User: What surface does this minibinder cover on its target, a CULT domain-containing protein from Desulfobacterales?

Target: MQRHDHHTTAFTEHSRFPAIIGRVPLRCLKTEIENNLLTPPSAATRTGSEDEKAPEKQEALRCFRCLHPITRREEQTTVNGRHSHVFANPGGMIFEIGCFRGAPGCGHAGSPTLEFTWFDGYAWQVAVCSGCMSHLGWYYTTAGASFYGLILNRLIDAP

Starting binder: NKLQEAFDEFLKGIIEYLSKKFKVSKKVVRKFVLKLEKSGDADLLINMMMTFQQIAKGDKKGYKKNMKKLEKYIKKLEKLFKKYMN

Computed backbone of the complex, before any changes:
Amino acid sequence: MQRHDHHTTAFTEHSRFPAIIGRVPLRCLKTEIENNLLTPPSAATRTGSEDEKAPEKQEALRCFRCLHPITRREEQTTVNGRHSHVFANPGGMIFEIGCFRGAPGCGHAGSPTLEFTWFDGYAWQVAVCSGCMSHLGWYYTTAGASFYGLILNRLIDAP
Amino acid sequence: NKLQEAFDEFLKGIIEYLSKKFKVSKKVVRKFVLKLEKSGDADLLINMMMTFQQIAKGDKKGYKKNMKKLEKYIKKLEKLFKKYMN
């Protein structure tokens, strides 16, 4: 029998798209939506100071898309003897990344992994702008050290 | 921490979807996903997750727009995966 209006096959309206929607546990996503998924782990609630990141706006390197403060020039550091590194991904895209000790304006997405790391011994996570979720680079960790490899043309040195 | 958990769960769904659709092992798809995360196409995965969450939230006014976005993202993901398999 071929009743192919979608109302017959799904009593859950959330399953209107292909199996990809049905494979993700919706309870986890609903919880994240209610709990400010885009908020960094240390971000304050709306009842706290709305300007916790404001004191460093003047010397910040900012997100290329939303101008959210990401890091500062004083956080620049060297890894393997260089601040700037040039890498090619499997698709042939070239990235120039800068190494930073800290980037408070970033969130970290996904579990750390060593696979395809550009820095031997460092696991990596995708680093995103905590203001707009734009991809800004990667957060690198090892047992005793960490740093951010940020895509330099995705940072704005705005006054 | 919550972003890490949400993204991990989303990626599990992506891996299962592509594995079943293209009849390849999850291990192969996992390597493809990791390569996307190491590229400028990491935005694709992030935008897909955010769009999926908006749909799951049940906002009826944005539903058509978000479903259209998700269709575009899925088509792009499938195109990239076909290229990876070749």

Model: It covers strands and loops bearing the target's Phe116, Trp124 and Met133, plus a stretch around Phe17 and Ile21. All structures and binding outcomes here come from computational prediction, not measurement. Each candidate is compared with the template, the best design so far.

User: In the binder's second helix, Lys35 touches target Pro90 and Phe116, while Glu37 meets Trp124 and Val126. Would K35I with E37M be an upgrade?

Model: Yes, a large predicted upgrade, and this becomes the template. Both replacements keep those contacts, and binder Lys38 gains a backbone hydrogen bond to target Asn89. Uncharged side chains probably suit this greasy patch, though their separate contributions are unknown.

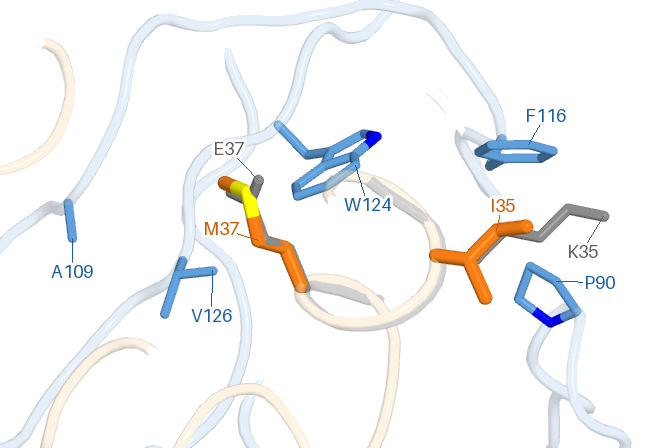
K35I and E37M near target Pro90, Phe116, Trp124 and Val126, with old side chains gray, new ones orange and target residues blue. Here and below, any dashes link polar atoms that lie close in one sampled model; the description keeps to bonds found in a majority of the models.

User: Gly13, in the first helix, grazes target Arg23 and Val24; Leu70, in the fourth, grazes Ile21. Does G13E with L70F favour or disfavour binding?

Model: Neither, as modelled, so the template stays. Glu13 reaches target Val24 and Phe70 meets Phe17, without net benefit.

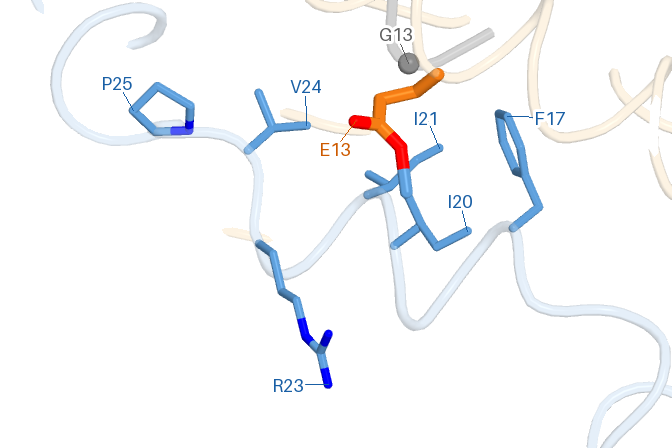
G13E beside target Ile20, Arg23 and Val24.

User: Asp8 hydrogen-bonds to target Ser111 and touches Gly110; Met49, in the third helix, contacts Ile33. Any penalty from D8H with M49T?

Model: Yes, a large predicted penalty. His8 only brushes Ser111, Thr49 has no steady partner, and binder Leu3 and Gln4 lose contacts too. Lost hydrogen bonds, lost packing or both could be responsible.

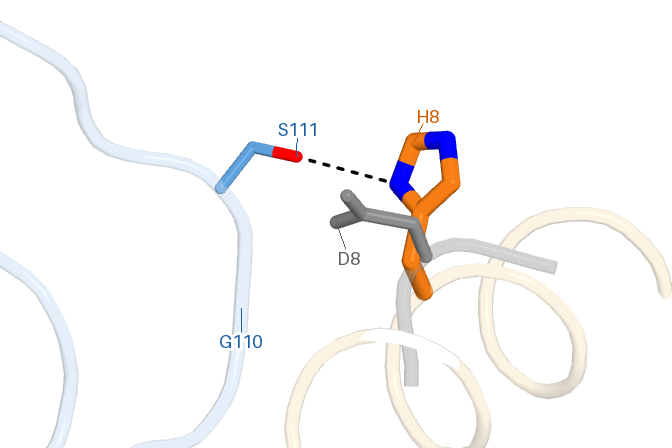
D8H beside target Gly110 and Ser111.

User: Ile14 has no steady target contact. Does I14A make the association less stable?

Model: No, computed stability is about the same, and the template stands. Ala14 touches target Phe17, while binder Lys38 loses its bond to Asn89. Bulk seems dispensable here.

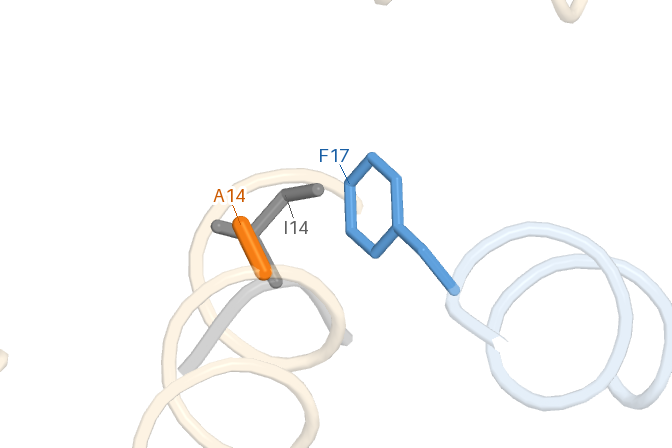
I14A near target Phe17.

User: Tyr17 lacks a steady partner in this template, and Met49 touches target Ile33. Is Y17L with M49I beneficial, detrimental or neutral?

Model: Strongly detrimental, by prediction. Neither new residue holds a contact, and binder Leu3 loses target His108 and Ala109, despite small gains elsewhere. Methionine may reach where shorter, branched side chains cannot, but neither Met49 replacement comes alone.

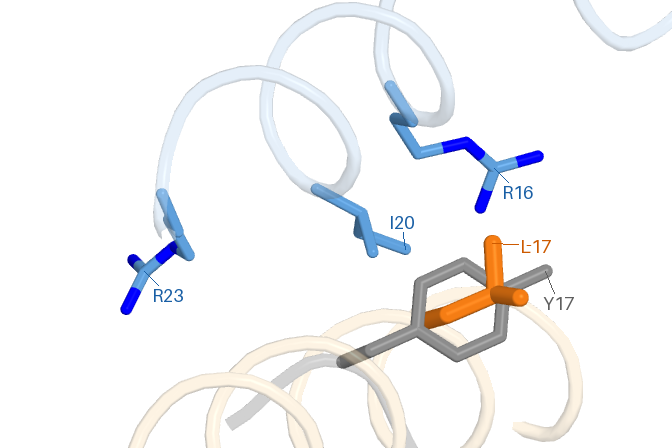
Y17L near target Arg16, Ile20 and Arg23.

User: Leu3 nestles against target Gly107, His108, Ala109 and Met133. Is binding enhanced by L3V?

Model: No, predicted binding is greatly diminished. Val3 merely skims target Thr31, Leu37 and His108. Valine is hydrophobic too, but probably too short to fill this site.

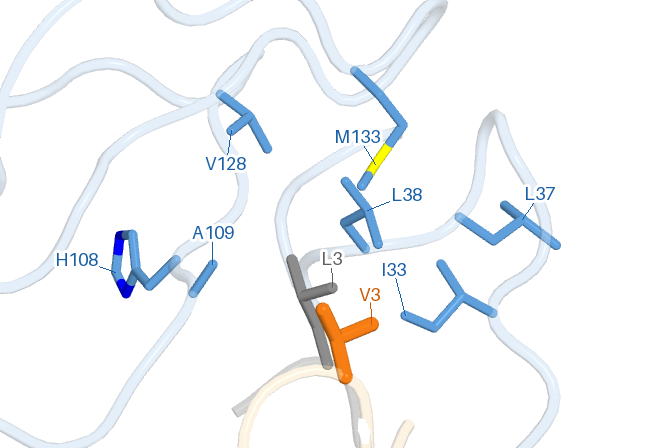
L3V among target Leu37, His108, Ala109 and Met133.

User: Glu9 touches target Cys28, and Glu71 has no steady partner. Would swapping in E9I and E71L be an upgrade?

Model: No, a predicted downgrade. Neither new side chain settles against the target. They add greasy surface without packing, though the contacts don't reveal which matters.

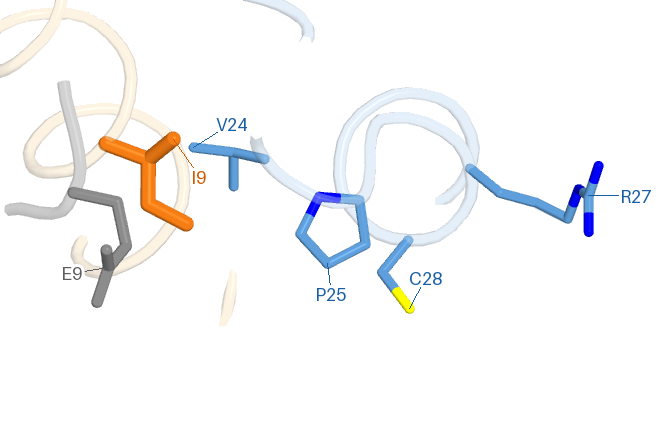
E9I near target Pro25 and Cys28.

User: Ala42 sits against target His135, and Met67 against Phe17. Does A42W with M67L favour or disfavour binding?

Model: It strongly disfavours predicted binding. No reliable arrangement of the complex emerges, so the new contacts are unknown. Tryptophan may be too bulky for alanine's place, but M67L could contribute.

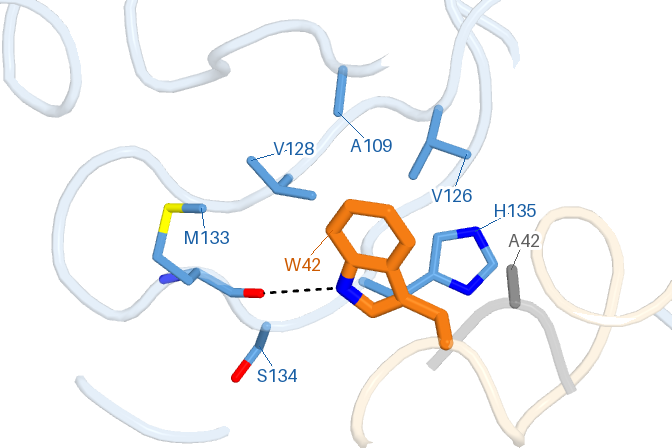
A42W near target Val128, Met133 and His135.

User: Gly13 grazes target Arg23 and Val24, while Ser39, in a loop, brushes Asn89, Phe95, His135 and Trp138. Any penalty from G13E with S39G?

Model: None; it's a predicted bonus, and both enter the template. Glu13 rests on target Ile20 and Arg23, while binder Glu16 loses Arg23. Gly39 keeps serine's faint contacts. Glutamate may suit the nearby positive charge, and glycine may ease the turn, but neither is isolated.

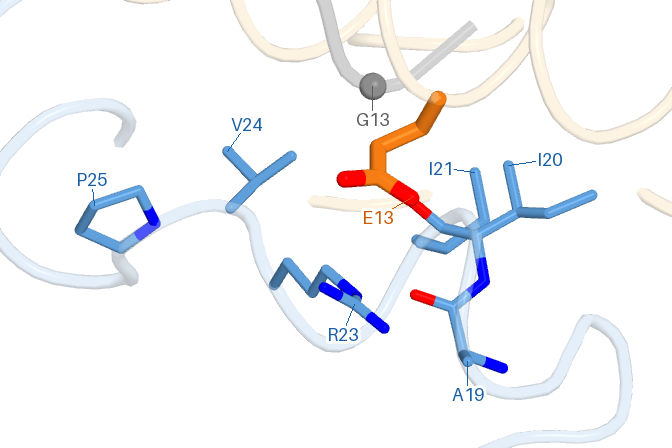
G13E beside target Ile20, Arg23 and Val24.

User: Lys38 lies against target Phe116, Trp118, Trp124 and Trp138 and hydrogen-bonds to Tyr140 and Asn89. Phe52 touches Ile21, Val24 and Leu29. Do K38M and F52Y destabilize the association?

Model: No, modelled stability barely changes, so neither is kept. Met38 loses target Tyr140 and Trp138 but gains Pro90. Tyr52 touches Phe17 and Ile21, bonding to the latter's backbone. Methionine plausibly mimics lysine's hydrocarbon stem among the rings.

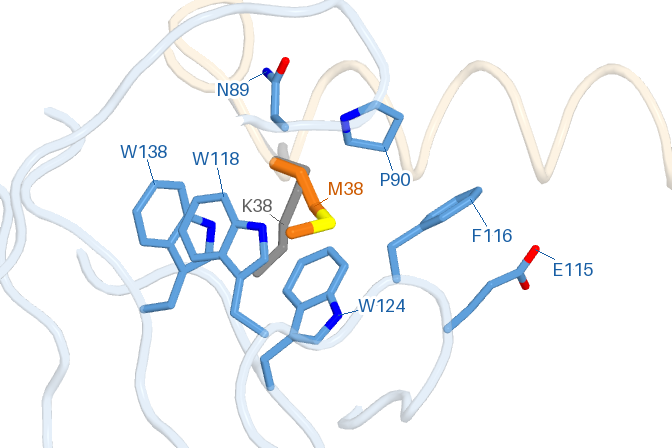
K38M among target Pro90, Phe116, Trp118 and Trp124.

User: Tyr63 hydrogen-bonds to the backbone of target Glu13 and His14. Which label fits Y63E: beneficial, detrimental or neutral?

Model: Neutral, as computed, leaving the template unchanged. Glu63 has no steady contact, so those bonds apparently contribute little.

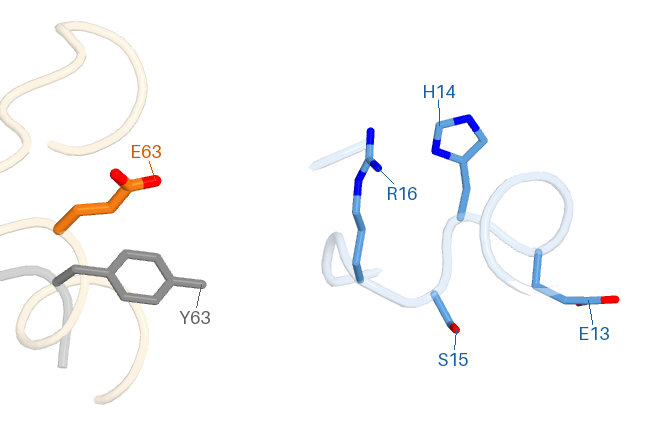
Y63E near target Glu13 and His14.

User: Phe52 rests on target Ile21, Val24 and Leu29. Is binding enhanced by F52Y alone?

Model: No, predicted binding is essentially unaltered, and phenylalanine stays. Tyr52 touches target Ile21, Cys28 and Leu29. Either ring seems able to cover this patch.

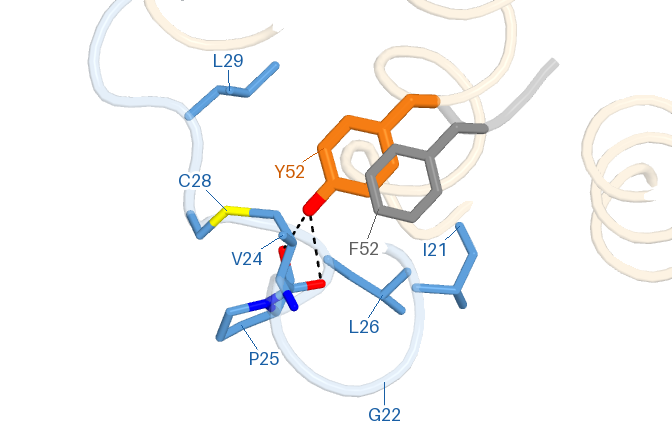
F52Y beside target Ile21, Cys28 and Leu29.

User: Back to Leu3, against target Gly107, His108, Ala109 and Met133. Would L3N be an upgrade?

Model: No, a large predicted downgrade. The binder shifts, Asn3 meets target Asn36 instead, and binder Gln4 loses its bond to Gln125. Together with valine, this suggests the site needs both reach and hydrophobicity.

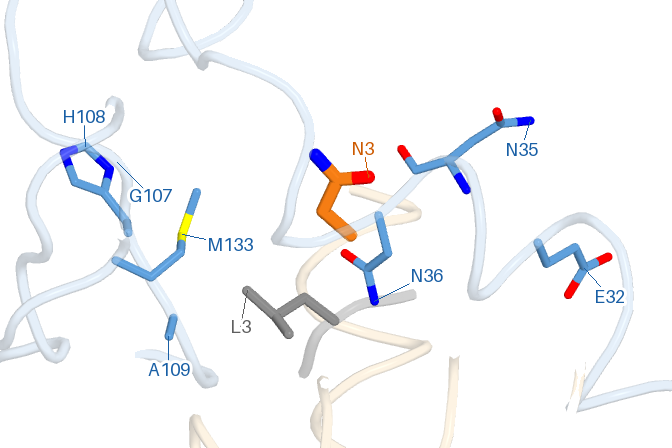
L3N near target Asn36, His108 and Met133.

User: Glu9 has no steady partner in the current template. Does E9L favour or disfavour binding?

Model: Neither, in the prediction, so it is left out. Leu9 touches target Pro25, but that contact seems to add little.

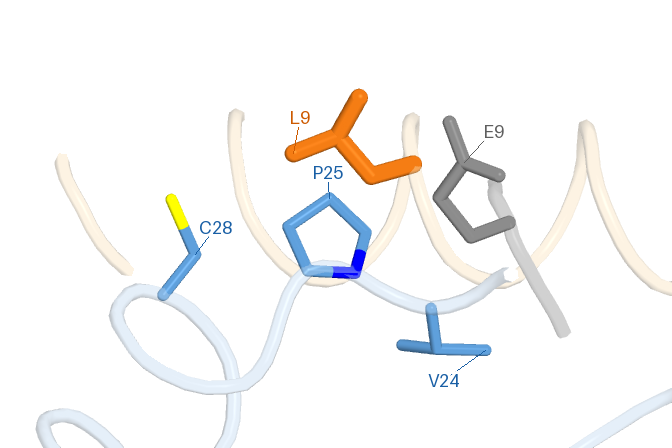
E9L near target Val24, Pro25 and Cys28.

User: Gln4 touches target Gly110 and Ser111 and hydrogen-bonds to Gln125. Met37 lies on Trp124 and Val126, its backbone bonded to Trp138. Any penalty from Q4E with M37Q?

Model: None predicted, and no bonus either, so the template holds. Glu4 loses only Ser111, and Gln37 keeps all of methionine's contacts. Similar lengths probably preserve the fit.

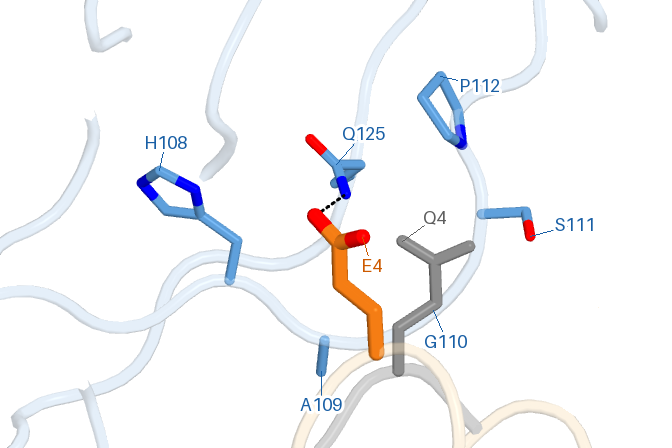
Q4E near target Gly110, Ser111 and Gln125.

User: Leu70 now touches target Phe17. Does L70F alone make the association less stable?

Model: No, the modelled association becomes more stable, and this replacement is kept. Phe70 has the same partner, perhaps packing better ring against ring. Its earlier pairing with G13E, on a template still carrying Ser39, shows no gain, so context appears to matter.

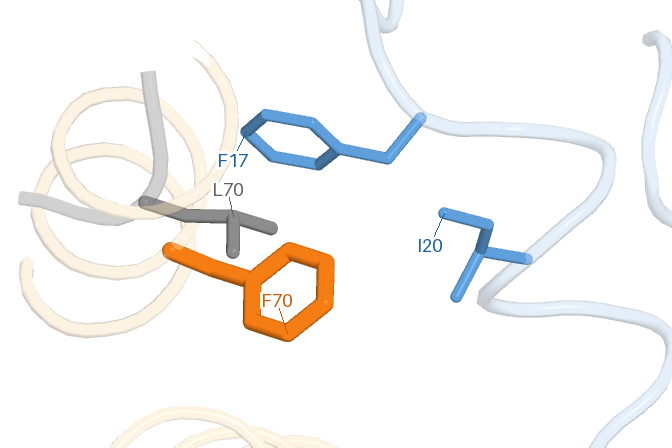
L70F beside target Phe17 and Ile20.

User: Which design comes out best, and what does this target want?

Model: The best carries G13E, K35I, E37M, S39G and L70F. Its predicted binding is far better than the starting design's, with a confidently modelled interface.

Final binder: NKLQEAFDEFLKEIIEYLSKKFKVSKKVVRKFVLILMKGGDADLLINMMMTFQQIAKGDKKGYKKNMKKFEKYIKKLEKLFKKYMN

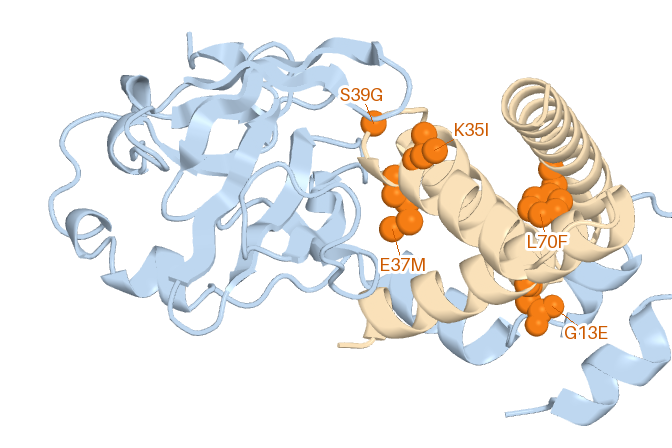
The final complex, with the target pale blue, the binder pale orange and side chains that differ from the start as orange spheres.

The predictions favour leucine at binder position 3, against target His108 and Met133, and phenylalanine at 70, against Phe17. They favour uncharged side chains at 35 and 37 over target Phe116 and Trp124, a long one at 38 among the aromatics, and Glu13 paired with Gly39. Either phenylalanine or tyrosine serves at 52.

On evidence from paired replacements only, they also favour keeping Asp8 for its bonds to target Ser111, a small residue at 42 and methionine at 49. They argue against a shorter or polar side chain at 3, and show no reward for added hydrophobicity at 9.